The binder covers a largely helical surface of axonemal dynein heavy chain 6 from Mizuhopecten yessoensis, where hydrophobic side chains lie among charged and polar ones.

Target sequence: MDKVKKSDLVELKALNAPPQDVKEILAATMTLLGKENARDYRTAKRELGSSTFLKTLSTFDVDSVSVEAAKKANEYIQGITVESVRKVSGASVSMFCWVQDVISQTEQIVIDFRAT

The starting design, a three-helix minibinder of 84 residues: SELRKAVKEVYNILMMMVRIQEMLEIVEIIKKYDPEYAKKMKDELDEEKFKYAQALRKVFKEHPGKKEEILELAKELKREIESQ

Computed backbone of the complex, before any changes:
């Protein structure tokens, strides 16, 4: 699993008019982090500029995510695939994977339980 | 006794979530023949999935530090029931 890197953040911050899929991924990220105005790209732009943002992602407690937040984040990324993201922003792929991992942790438990 | 109740609850939740996963696989098949019905089914199944995920997290929060123990005991319970 690729982690979000500093170079990804630099590239994302440099976008003047991010594609819609990138906006949705960032909205999902902000929602999972509990940020106000998560749908406003300015929220994500501010957070991407924070010197502690990478640490926030890497130390994030996935068990702190409410079901409501996970549902909203999943709705934002509905229909988005790794392939579609790579075509418009290679830098966004790692962020998208992070969002999917946070949302899907319960799913891995179910997969393991089914295989038992 | 409190641990035993938690294990039984987690077992039941996970069995329901497995069933939902199986039904979502069937929805993908139905999609070829009736995509509007498949979408409706998927939306309903996704909502149920989120509800059971919430219930699961609640049990783990009520039993801090015991998540892995509870999961292993629920798997043992599954094996025991399916061997009968």
């Amino acid at each position: 699993m690729d982690k979000v890197k500093k170079s990804d953040l630099v590239e994302l911050k440099a976008l003047n008019a991010p594609p819609q899929d990138v906006k949705e991924i960032l909205a999902a990220t902000m929602t999972l982090l509990g940020k106000e105005n998560a749908r406003d790209y300015r929220t994500a732009k501010r957070e991407l500029g924070s010197s502690t943002f990478l640490k926030t992602l890497s130390t994030f407690d996935v068990d702190s995510v409410s079901v409501e937040a996970a549902k909203k984040a999943n709705e934002y990324i509905q229909g988005i695939t790794v392939e579609s993201v790579r075509k418009v922003s290679g830098a966004s792929v790692s962020m998208f994977c992070w969002v999917q991992d946070v949302i899907s942790q319960t799913e891995q438990i179910v997969i393991d339980f089914r295989a038992t | 006794s409190e641990l035993r109740k938690a294990v039984k609850e987690v077992y039941n939740i996970l069995m329901m979530m497995v069933r939902i996963q199986e039904m979502l696989e069937i929805v993908e098949i139905i999609k070829k023949y009736d995509p509007e019905y498949a979408k409706k089914m998927k939306d309903e199944l996704d909502e149920e999935k989120f509800k059971y995920a919430q219930a699961l997290r609640k049990v783990f929060k009520e039993h801090p530090g015991k998540k892995e123990e509870i999961l292993e005991l629920a798997k043992e319970l599954k094996r025991e029931i399916e061997s009968q």

All structures and binding outcomes here come from computation rather than measurement. Each round makes substitutions in the template, the best binder so far, which is replaced only when a variant outranks it.

## Round 1

What do M15F in helix 1 and R79N in helix 3 do?

Result: Predicted binding is essentially unchanged, so the template stays. Binder M15 rests on target F113 and binder R79 on target T116, while their replacements only graze these partners. Placing one aromatic ring near another does not guarantee packing.

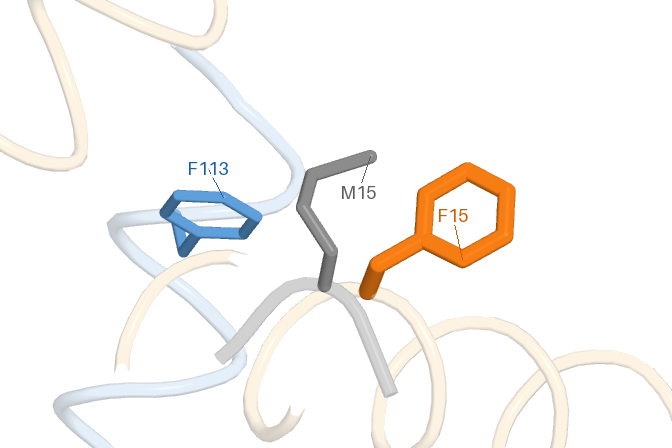
M15F beside target F113, with old side chains in gray, new ones in orange and target residues in blue. Throughout, dashed lines are the polar contacts of just the one model drawn; the text counts only contacts that most of the models share.

## Round 2

What about M15E, with A74M in helix 3?

Result: Predicted binding is far stronger, and both substitutions enter the template. Glutamate keeps the contact with target F113, and methionine reaches the ring that alanine hardly meets. Binder V18 also settles against it, and binder D43 pairs with target K71. Fuller packing around the ring may help, though neither substitution is tested alone.

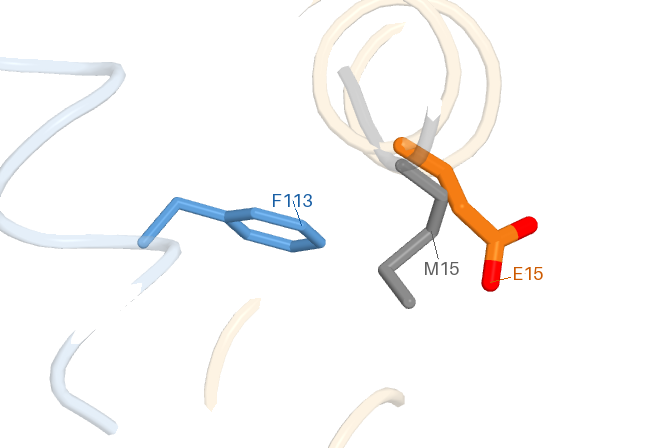
M15E next to target F113.

## Round 3

How does helix 2 take F50M, Q54I and R57K?

Result: Predicted affinity decreases. Binder F50 spans target V67, A70, K71, N74 and I103, whereas methionine reaches only V67 and K71. Binder K57 takes over position 54's hydrogen bond to the target V65 backbone but lacks arginine's salt bridge to target D63. Losing the broad ring is one plausible cost.

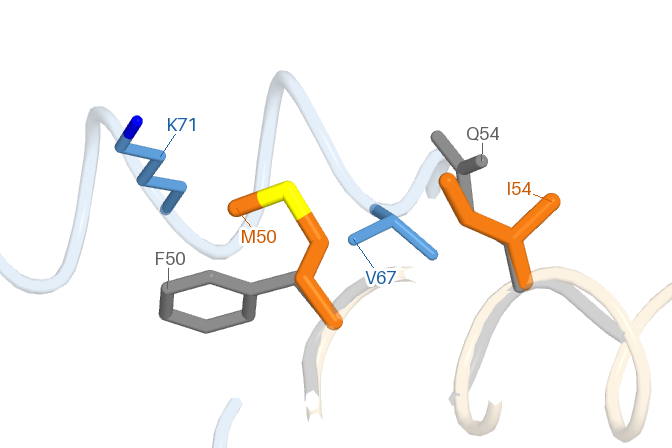
F50M and Q54I near target V67 and K71, with the old binder laid onto the new pose.

## Round 4

What follows from K31L in helix 1 and L56N in helix 2?

Result: The variant is far inferior by the score. Position 31 has no lasting target contact either way. Binder L56 lies against target T106 and I109, while asparagine merely brushes I109. A polar amide probably suits this patch poorly.

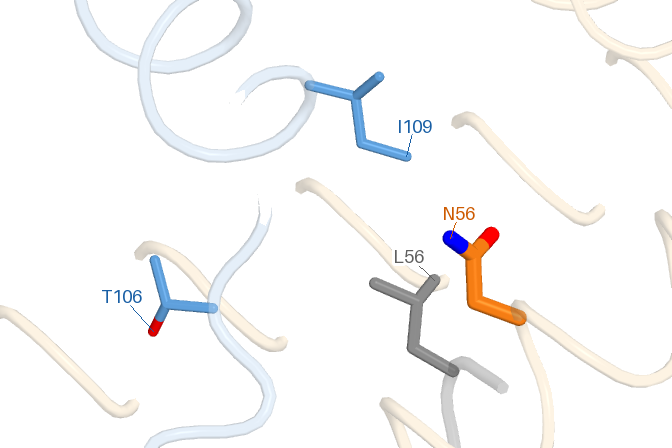
L56N beside target T106 and I109.

## Round 5

What happens with K42Q in helix 2 and K78E in helix 3?

Result: Predicted binding is sharply reduced. In the template, K42 hydrogen-bonds to target Q78, and K78 touches target F113 and bonds to the target T116 backbone. The variant cannot be placed reliably, but glutamate's inability to donate a hydrogen bond to a backbone oxygen may matter.

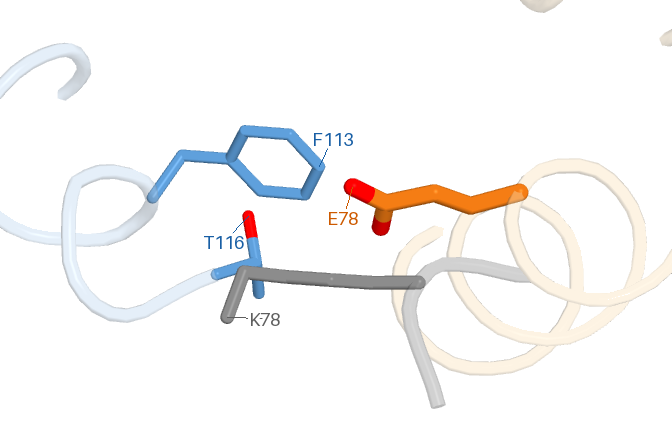
K78E near target F113 and T116.

## Round 6

How does E15A fare with D46N and A53L in helix 2?

Result: The set is predicted to diminish binding greatly, and no dependable complex emerges. Beforehand, binder E15 meets target F113, D46 skims target N74, and A53 sits against target T106. Leucine may be too bulky for alanine's space, though the cause is not isolated.

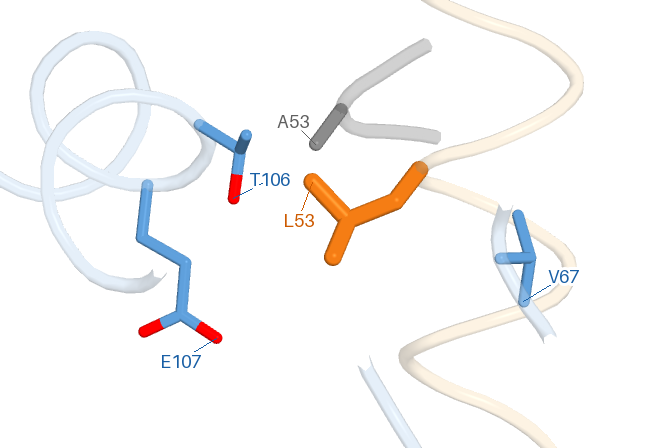
A53L among target V67, T106 and E107.

## Round 7

What do V18D and E22Y bring to helix 1?

Result: Predicted binding is weaker. Aspartate keeps valine's contacts with target F113 and R114 and adds a salt bridge and hydrogen bond to R114, which binder position 22 scarcely reaches either way. Binder D43 loses its bridge to target K71. Stripping water from the new charge may cost more than its pairing repays.

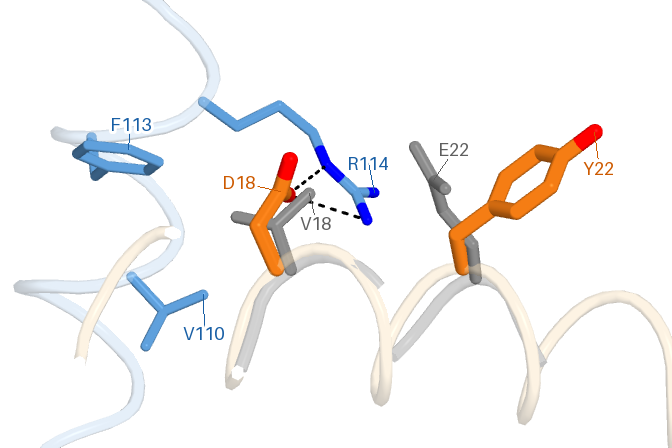
V18D and E22Y by target V110, F113 and R114.

## Round 8

What if helix 2 carries K42I and Q54S?

Result: Predicted affinity decreases steeply, leaving the binder's position uncertain. Isoleucine cannot reproduce lysine's hydrogen bond to target Q78. Serine may be too short to follow glutamine across target V67 to the V65 backbone.

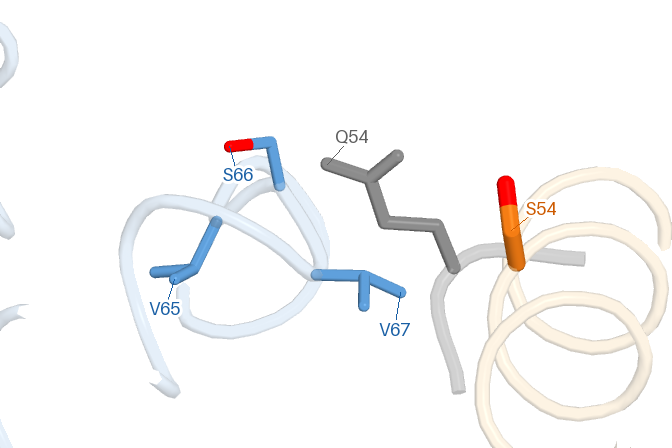
Q54S alongside target V65, S66 and V67.

## Round 9

Do E2A and E82Q, near the binder's two ends, make a difference?

Result: Predicted binding is improved, and this becomes the template. Position 2 makes no stable contact, and position 82 only grazes target T116 before and after. Binder K78 gains packing and a hydrogen bond with that threonine. Removing nearby negative charge might free the lysine, but the evidence is indirect.

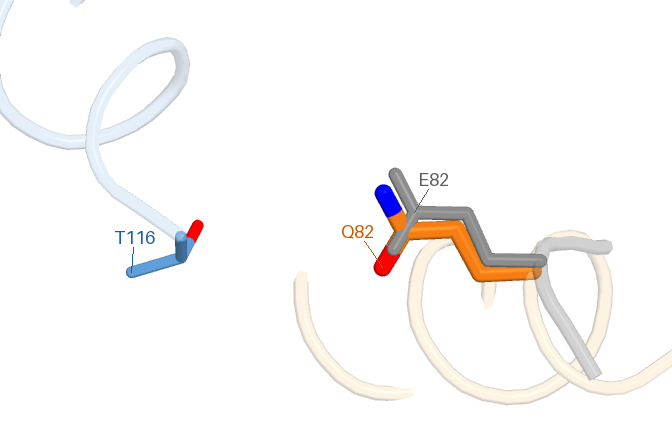
E82Q near target T116.

## Round 10

What comes of shortening two helix 1 side chains with E15N and E22D?

Result: Predicted binding is much weaker. Asparagine fits more closely against target F113, and aspartate gains a salt bridge to target R114. However, binder E25 loses its own bridge to that arginine, and binder D43 parts from target K71. These trades do not clearly explain so large a drop.

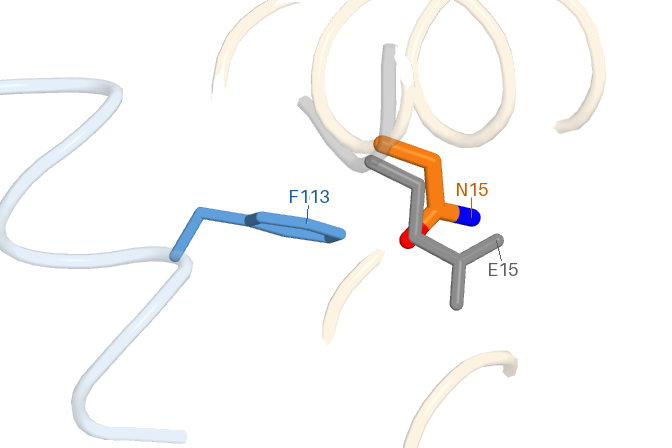
E15N beside target F113.

## Round 11

How do K42Q and R57K work together in helix 2?

Result: By the score, this variant is far inferior, and it has no trustworthy bound arrangement. The template's K42 bonds to target Q78, and its R57 pairs with target D63. Lysine keeps the charge but may lack arginine's reach, consistent with round 3.

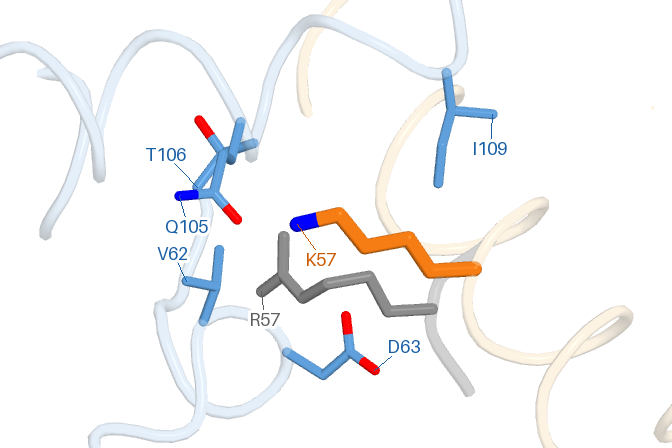
R57K with target V62, D63, Q105, T106 and I109.

## Round 12

What is the effect of D43S, D46L and Q54K in helix 2?

Result: Predicted binding is greatly reduced. Serine turns a salt bridge with target K71 into a hydrogen bond, leucine keeps position 46's contact with that lysine, and binder E47 loses its bridge to it. Binder K54 gives up glutamine's contacts, only skimming target D63 and V65. Depriving target K71 of acidic partners is a likely contributor.

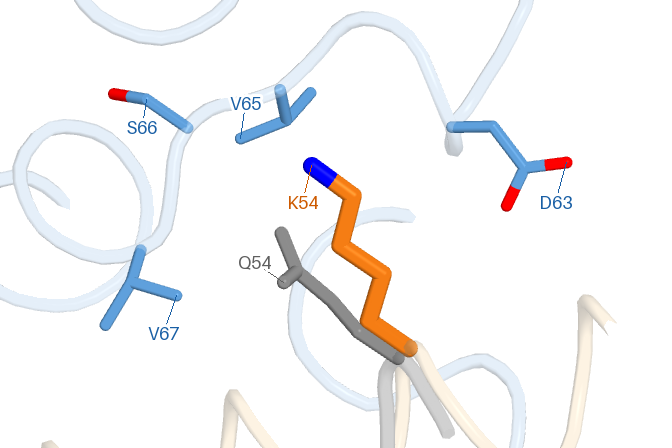
Q54K near target D63, V65, S66 and V67.

## Round 13

Where do D46T, E47Y and F60Y in helix 2 lead?

Result: Predicted affinity decreases sharply, with no reliable placement of the binder. The template's D46 and E47 both meet target K71, and its F60 leans on target I109. Removing acids around the lysine may again be costly, as might a hydroxyl beside the isoleucine.

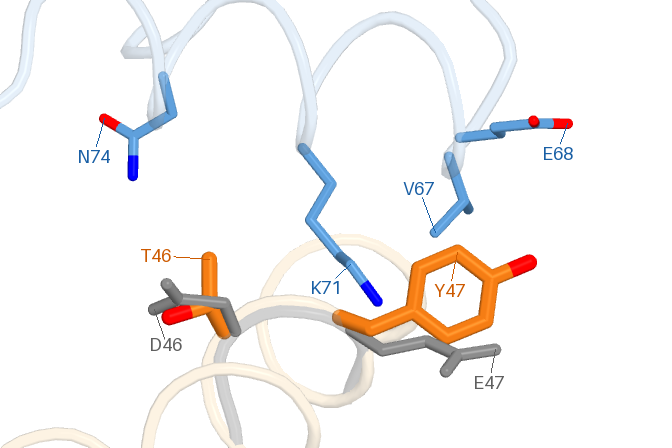
E47Y and D46T by target V67, E68, K71 and N74, with the variant laid onto the earlier design's pose.

## Round 14

How about E22W in helix 1, with F50V and K51F in helix 2?

Result: These are predicted to diminish binding severely, and the new contacts are uncertain. Binder E22 starts with little contact, K51 lies on target V67, and F50 covers target V67, A70, K71 and N74. Valine probably cannot fill the ring's footprint, echoing methionine in round 3.

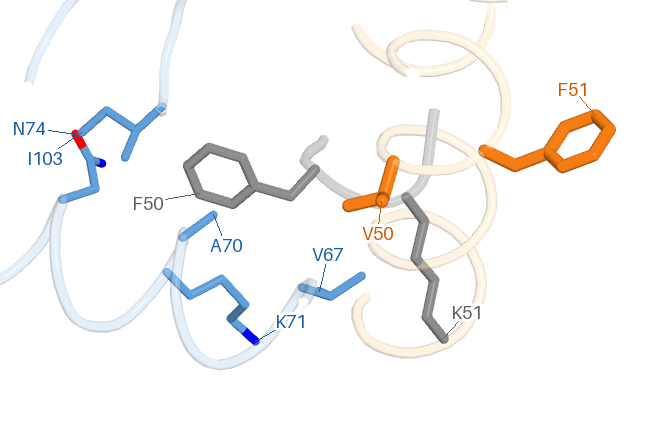
F50V and K51F with target V67, A70, K71, N74 and I103.

## Round 15

What does Q54K do alongside E68K and M74A in helix 3?

Result: The combination is predicted to boost binding and becomes the template. Binder K54 keeps the hydrogen bond to the target V65 backbone, position 68 has no persistent contact, and A74 largely withdraws from target F113. Elsewhere, binder Q21 bonds to target R114, and binder L71 replaces L56 and F60 against target I109.

Methionine at 74 thus appears dispensable here. Since Q54K also features in round 12, its companions evidently matter.

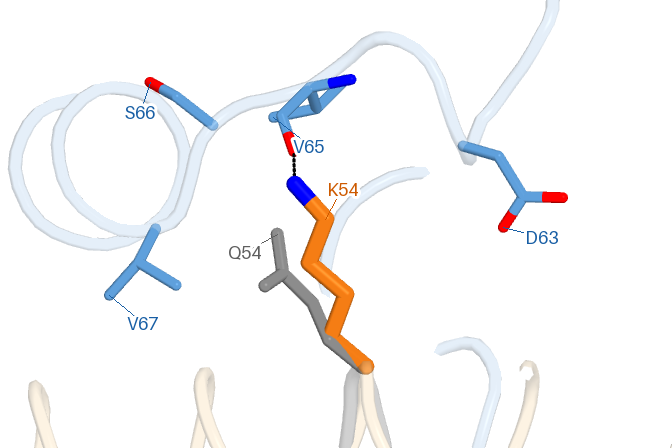
Q54K beside target D63, V65, S66 and V67.

## Round 16

What happens on adding aromatics through L14Y in helix 1 and E47F and K51F in helix 2?

Result: Predicted binding is far weaker, and the modelled complex is unreliable. Binder L14 nestles among target I109, V110 and F113, where tyrosine may not fit. The phenylalanines replace a salt bridge partner of target K71 and a lysine resting on target V67.

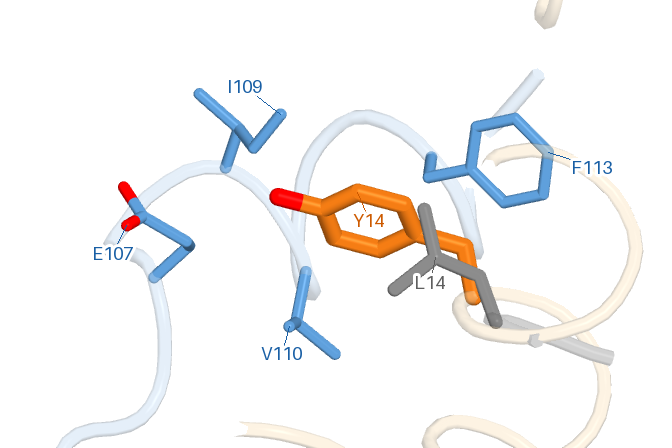
L14Y among target E107, I109, V110 and F113.

## Round 17

How does helix 3 respond to K78G and R79M?

Result: Predicted affinity decreases greatly. Binder K78 hydrogen-bonds to the backbone of target F113, R114 and T116, and binder R79 rests on that threonine. Neither replacement holds a contact, suggesting that the binder loses its grip on the end of the target chain.

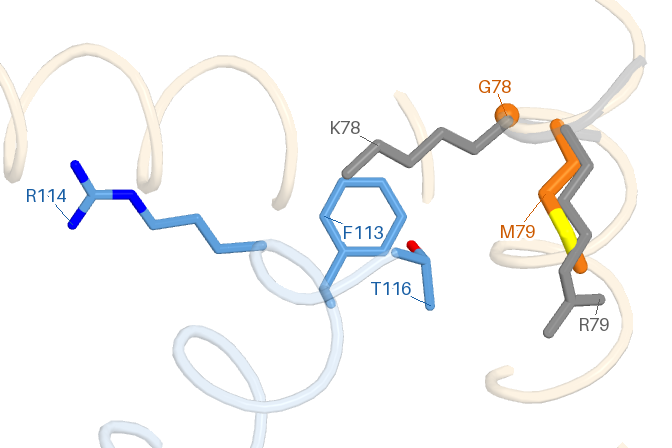
K78G and R79M near target F113, R114 and T116.

## The design and its lessons

The overall best design comes from round 15. It carries E2A, M15E, Q54K, E68K and E82Q, and is far superior to the start by the score.

Final sequence: SALRKAVKEVYNILEMMVRIQEMLEIVEIIKKYDPEYAKKMKDELDEEKFKYAKALRKVFKEHPGKKKEILELAKELKREIQSQ

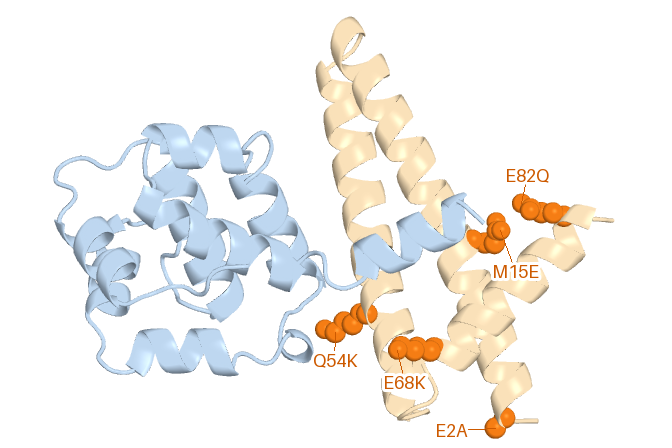
The final complex, with the target in pale blue, the binder in pale orange and side chains that differ from the start as orange spheres.

Because substitutions come in groups, preferences at single positions are inferences. The predictions favor a fitted hydrophobic center on the binder: leucine at 14 against target I109, V110 and F113, valine at 18, a broad phenylalanine at 50, and a small A53 and nonpolar L56 against target T106.

Around that center, they favor binder acids at 43 and 47 for target K71 and at 25 for target R114, plus arginine at 57 for target D63. Long hydrogen-bond donors suit the target's backbone: glutamine or lysine at binder position 54, and lysine at 78.

The predictions argue against shrinking binder F50, enlarging L14 or A53, making V18 or L56 polar, replacing K42 or K78, or removing the acids facing target K71. They also suggest judging a new salt bridge by what the rest of the interface gives up.